Client: The target is a helix-turn-helix transcriptional regulator from Glycomyces: MSTRPGDTAPAFQVTARGCDSRVVLDHVTGRWGTLILLVLHDGPMRFSEIRRAVEGVNEKALAQNLRQFERDGLVARLASDGYPSRVEYRLTETGAAVEGRLRDLVVDLYGAMPEILAAQAEYDARHAQTP

The starting binder is this nanobody, with both chains numbered sequentially: EVQLVESGGGVVQPGRSLRLSCAASGFTLRISAMHWVRQAPGKGLEWIGNIIVANITNYNPSLKSLVTISRDDSTNTLYLQMNSLRAEDTAIYYCAKSVDLLGSYGRIEALDYWGKGTLVTVSS

Consultant: All structures and binding outcomes here are computed predictions, not measurements.

Client: True or false: changing the binder's leucine 101 to phenylalanine and tyrosine 105 to valine improves predicted binding.

Consultant: False, it is predicted to bind far worse. In the starting design's CDR3 loop, Leu101 touches target Leu35, while Tyr105 lies against target Met113, Pro114 and Leu117. The variant has no reliable placement on the target. Crowding at 101 or lost surface at 105 could be responsible, but the two cannot be separated.

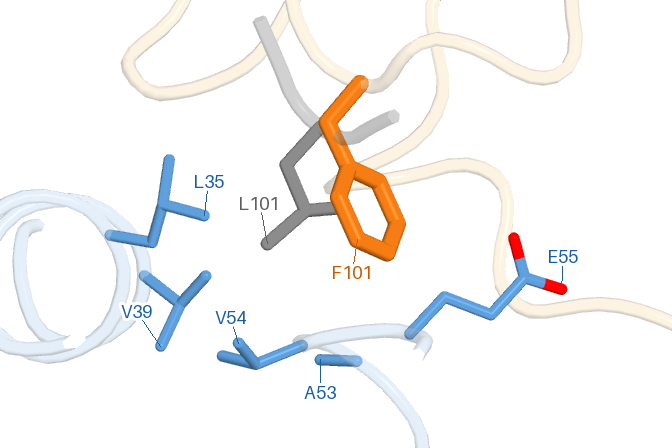
Leucine 101 to phenylalanine near target Leu35 and Val54, with the old side chain gray, the new one orange and target residues blue. Dashes in these pictures mark polar contacts in a single prediction; the text goes by what most predictions agree on, which may be fewer bonds.

Client: How does isoleucine 31 to lysine, with leucine 102 to alanine, compare with the starting design?

Consultant: Its predicted affinity falls far short. Binder Ile31 in CDR1 originally meets target Met45 and Ala53. Binder Leu102 meets target Leu35 and Val106, and its backbone hydrogen-bonds to target Tyr110. No dependable complex emerges afterward, perhaps because one hydrophobic contact acquires a charge while the other loses most of its side chain.

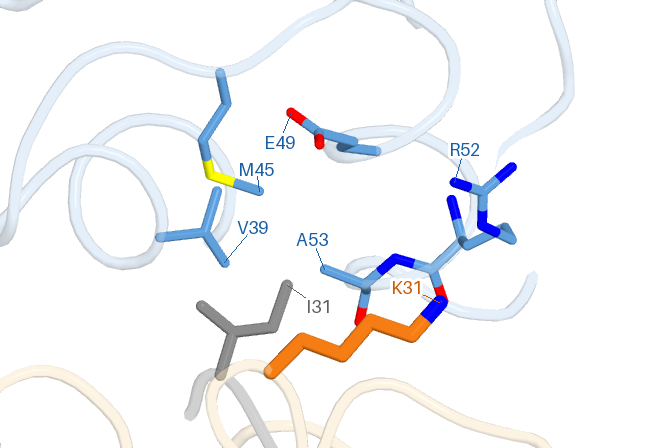
Isoleucine 31 to lysine, overlaid on the earlier design's pose, near target Met45 and Ala53.

Client: What is the predicted binding consequence of tyrosine 105 to phenylalanine?

Consultant: Improvement. Without its hydroxyl, the ring keeps target Met113 and trades Pro114 and Leu117 for Leu109 and Tyr110, while its backbone gains a hydrogen bond to Tyr110. The less polar ring probably settles better against this hydrophobic stretch of helix. Binder Asn50 also gains a hydrogen bond to target Tyr110, and binder Lys97 a salt bridge to target Glu55. This becomes the best design so far.

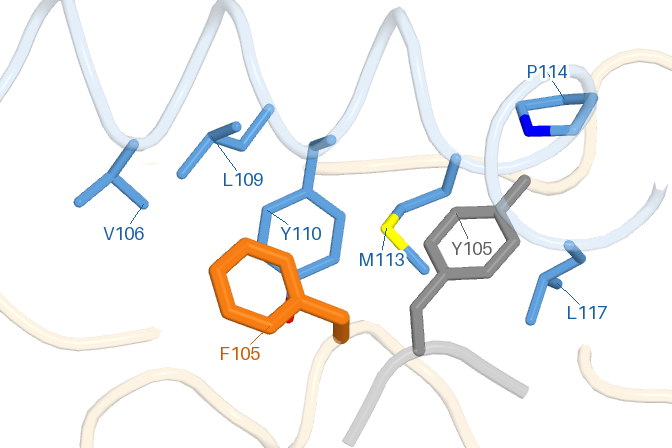
Tyrosine 105 to phenylalanine beside target Leu109, Tyr110 and Met113.

Client: True or false: adding asparagine 58 to phenylalanine would outperform that design.

Consultant: False, it is expected to underperform. Either side chain touches target Tyr110, so the ring finds no new partner. Elsewhere, binder Ile31 regains target Met45, but the salt bridge from binder Lys97 to target Glu55 disappears, which may outweigh that gain.

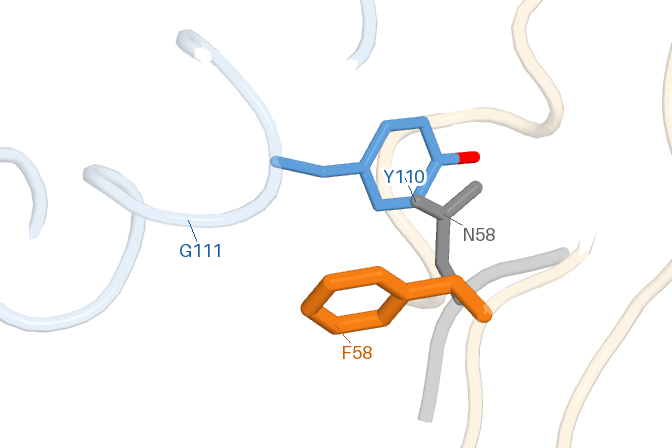
Asparagine 58 to phenylalanine near target Tyr110 and Gly111.

Client: How does isoleucine 56 to glutamine compare with the best design so far?

Consultant: It falls far below it in predicted affinity. Binder Ile56 in CDR2 rests on target Arg103, Val106 and Val107, whereas the glutamine variant cannot be placed with confidence. A polar amide is probably a poor partner for the two valines.

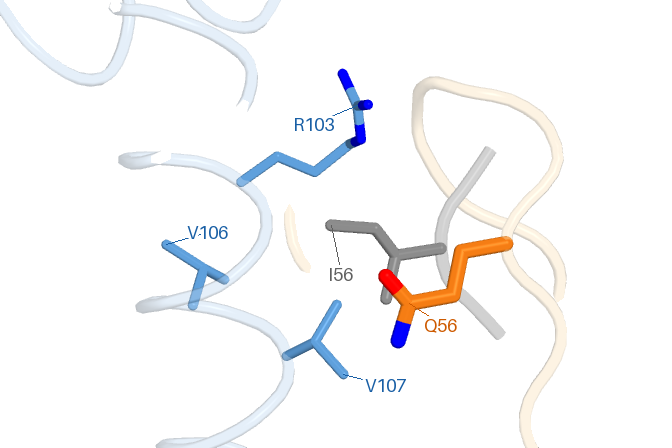
Isoleucine 56 to glutamine beside target Arg103, Val106 and Val107.

Client: Give me a verdict on isoleucine 56 to aspartate together with phenylalanine 105 to alanine.

Consultant: Decline, and a large one in the prediction. No convincing bound arrangement remains. Aspartate brings a charge to the target's Val106 and Val107, and alanine removes the ring that covers its Leu109, Tyr110 and Met113. Either could be costly, and any attraction between aspartate and target Arg103 apparently fails to compensate.

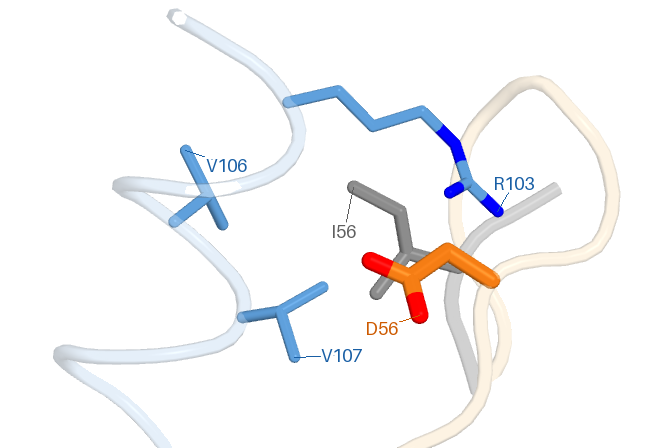
Isoleucine 56 to aspartate, overlaid on the earlier design's pose, near target Arg103, Val106 and Val107.

Client: True or false: phenylalanine 105 to leucine would beat the best design so far.

Consultant: False, its modelled binding is weaker. Leucine keeps the same target partners, Leu109, Tyr110 and Met113, and the backbone hydrogen bond. Binder Gly103 even adds a backbone hydrogen bond to target Tyr110. The contacts do not explain the decline, though a broad, flat ring may cover this surface more fully.

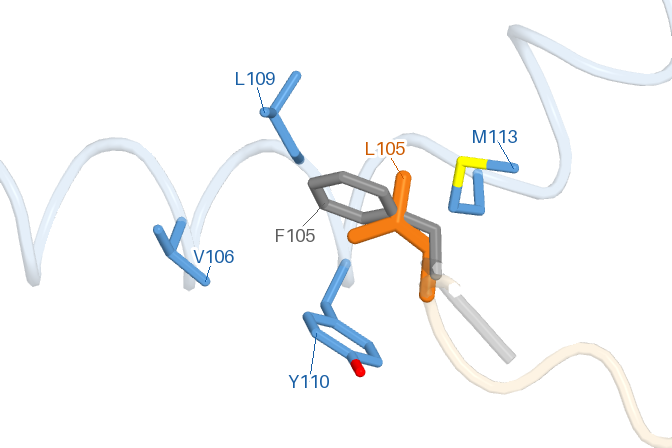
Phenylalanine 105 to leucine beside target Leu109, Tyr110 and Met113.

Client: I would like to know how isoleucine 31 to serine, with phenylalanine 105 to tyrosine, compares.

Consultant: It is predicted to trail the best design so far by a wide margin. Binder position 31 shifts from target Ala53 to Val39, and the restored tyrosine exchanges target Leu109 for Leu117. Binder Asn50 loses its hydrogen bond to target Tyr110. Binder Arg30 loses its salt bridge to target Asp42, although it now rests against Asp42 and Met45 and hydrogen-bonds to the target's Gly43 backbone. Both substitutions add polarity at hydrophobic contacts, so both may contribute.

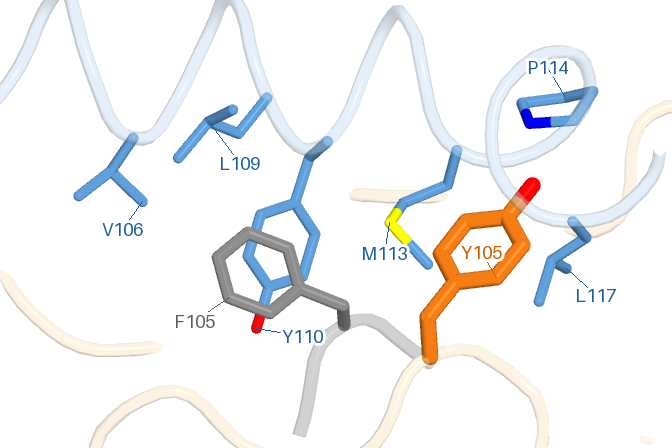
Phenylalanine 105 to tyrosine near target Leu109, Tyr110, Met113 and Leu117.

Client: What does alanine 54 to phenylalanine do to predicted binding?

Consultant: Decline, a steep one. Binder Ala54 sits against target His41 and Arg103, with its backbone hydrogen-bonded to Arg103. With phenylalanine, the binder has no well-defined position. The likely reason is that a methyl group fits between these helical residues and a ring does not.

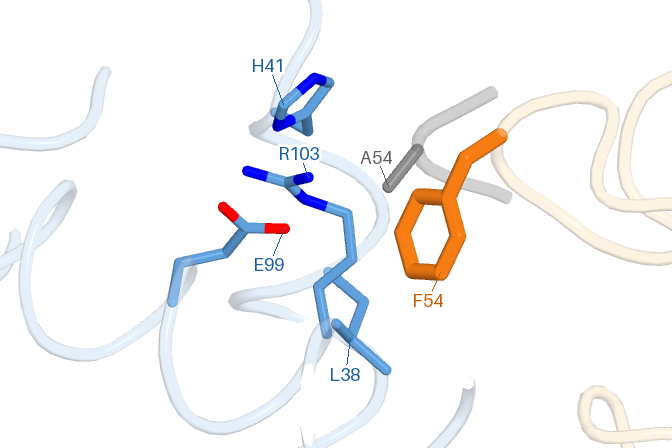
Alanine 54 to phenylalanine among target Leu38, His41, Glu99 and Arg103.

Client: True or false: asparagine 58 to tryptophan plus phenylalanine 105 to tyrosine would outperform the best design so far.

Consultant: False, predicted binding is much poorer. Tryptophan keeps target Tyr110 and also reaches Gly111, while tyrosine still covers target Leu109, Tyr110 and Met113. However, the backbone hydrogen bond from binder position 105 is gone, as are the salt bridges from binder Arg30 and Lys97. The extra aromatic surface seems not to repay those losses.

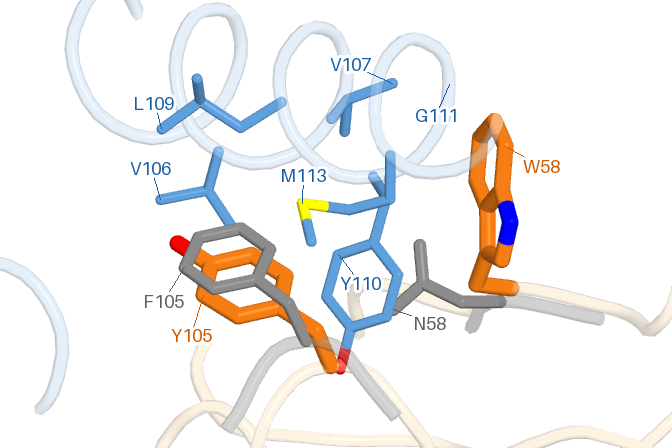
Phenylalanine 105 to tyrosine and asparagine 58 to tryptophan around target Tyr110, Gly111 and Met113.

Client: How does alanine 54 to leucine compare in affinity?

Consultant: It is predicted to fall far short of the best design so far. Alanine's fit against target His41 and Arg103 gives way to an uncertain placement of the whole binder. Leucine is hydrophobic without being aromatic, which points to size as the problem.

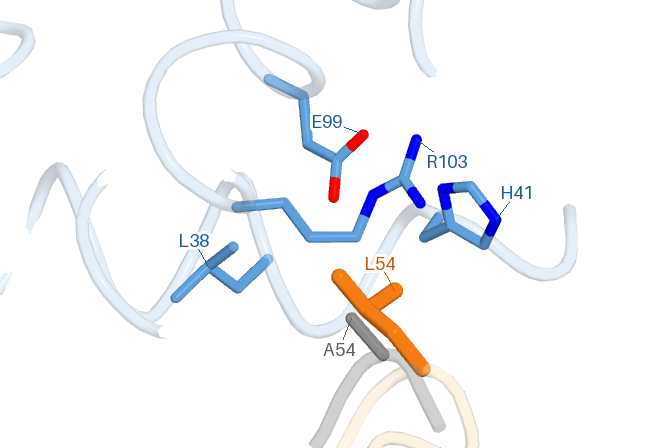
Alanine 54 to leucine near target His41 and Arg103.

Client: What is your a verdict on isoleucine 31 to valine with threonine 57 to isoleucine?

Consultant: Improvement, as computed. Binder Val31 touches target Met45 and Ala53, where isoleucine in the preceding best design touches only Ala53. Binder Leu101 meanwhile loses its contact with that alanine. Binder position 57 has no consistent target contact before or after, so any effect there is presumably indirect, perhaps on the shape of CDR2. Neither substitution can be credited alone, and both join Phe105 in the best design so far.

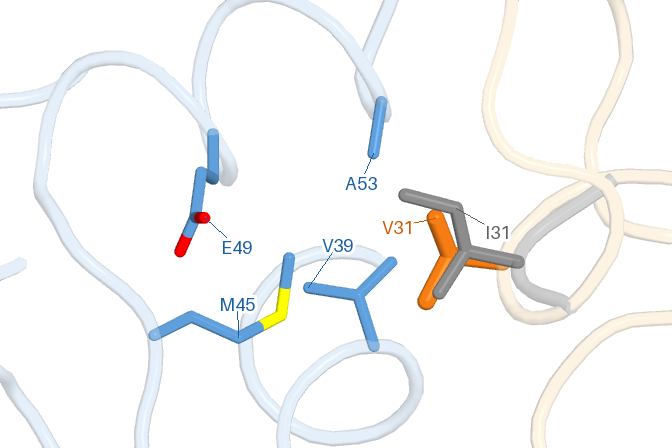
Isoleucine 31 to valine beside target Met45 and Ala53.

Client: True or false: alanine 54 to leucine would improve this updated design.

Consultant: False, it is expected to bind far worse. Alanine still lies against target His41 and Arg103, and leucine again leaves no trustworthy complex. The substitutions at binder positions 31 and 57 apparently make no extra room here.

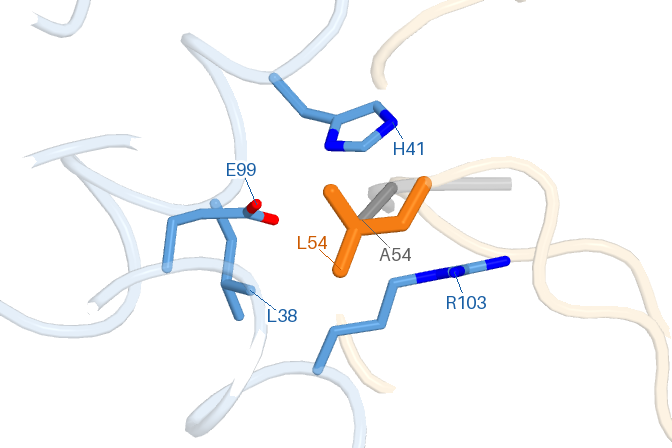
Alanine 54 to leucine among target Leu38, His41, Glu99 and Arg103.

Client: And how does isoleucine 56 to glutamine compare when made in the updated design?

Consultant: Its predicted affinity is far lower. This time the complex can be interpreted: glutamine keeps target Val107 but loses Arg103 and Val106, and binder Ala54 loses its backbone hydrogen bond to target Arg103. This suggests that isoleucine both covers the hydrophobic patch and steadies the neighboring backbone.

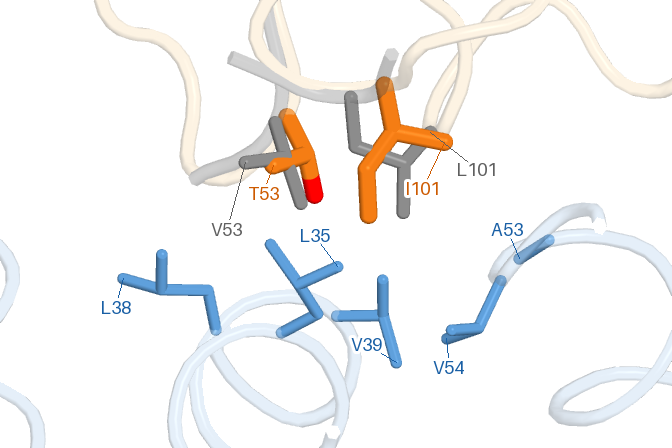
Leucine 101 to isoleucine and valine 53 to threonine near target Leu35, Leu38 and Val39.

Client: What follows from valine 53 to threonine with leucine 101 to isoleucine, the variant that comes just before that glutamine one?

Consultant: Decline, a large one in predicted binding. Binder Val53 touches target Leu38 and Val39, but threonine, similar in shape and more polar, keeps only Leu38. Binder position 101 retains target Leu35 and swaps Val54 for Ala53. Binder Arg30 and Asn55 lose their bonds to target Asp42, and binder Asn50 its bond to target Tyr110. The two substitutions may shift the wider interface, though neither is isolated.

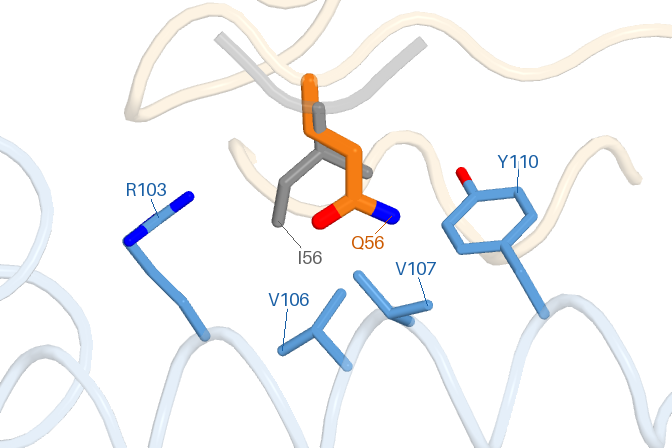
Isoleucine 56 to glutamine near target Arg103, Val106, Val107 and Tyr110.

Client: True or false: alanine 54 to isoleucine with leucine 101 to isoleucine would outperform the best design so far.

Consultant: False, modelled binding is much weaker. Binder Ile54 keeps its contact and backbone hydrogen bond with target Arg103 but trades His41 for Leu38, and binder Ile101 holds only target Leu35. Binder Arg30 loses its salt bridge, while binder Val31 and Ile52 part from target Met45 and Tyr110, respectively. Bulk at 54 may displace the binder, although position 101 could share the blame.

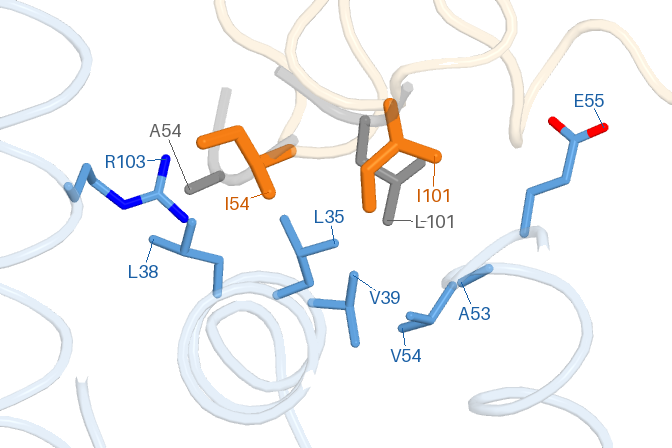
Alanine 54 to isoleucine and leucine 101 to isoleucine near target Leu35, Leu38 and Arg103.

Client: Which design is best overall?

Consultant: The one carrying tyrosine 105 to phenylalanine, isoleucine 31 to valine and threonine 57 to isoleucine. Its interface is confidently modelled, and its predicted binding is far better than the starting design's: EVQLVESGGGVVQPGRSLRLSCAASGFTLRVSAMHWVRQAPGKGLEWIGNIIVANIINYNPSLKSLVTISRDDSTNTLYLQMNSLRAEDTAIYYCAKSVDLLGSFGRIEALDYWGKGTLVTVSS

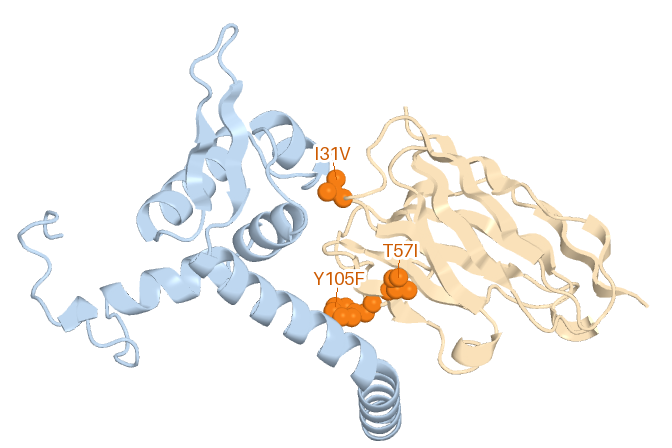
The whole final complex, with the target pale blue, the binder pale orange and side chains that differ from the start as orange spheres.

Client: What does this target want from a binder?

Consultant: The predictions favor closely fitting hydrophobic side chains against its helices. At binder position 105, phenylalanine suits target Leu109, Tyr110 and Met113 better than tyrosine or leucine does. In CDR2, they favor isoleucine at 56 against target Val106 and Val107, and a small alanine at 54 beside target His41 and Arg103.

Binder Val31, Val53, Leu101 and Leu102 extend the hydrophobic surface, although the evidence for them comes from paired substitutions. Polar bonds surround it: binder Arg30 and Asn55 engage target Asp42, while binder Asn50 and the backbones of Leu102 and Phe105 engage target Tyr110.

The predictions argue against bulk at 54, polar residues at 56, aromatic rings at 58, and combinations that cost binder Arg30 its salt bridge.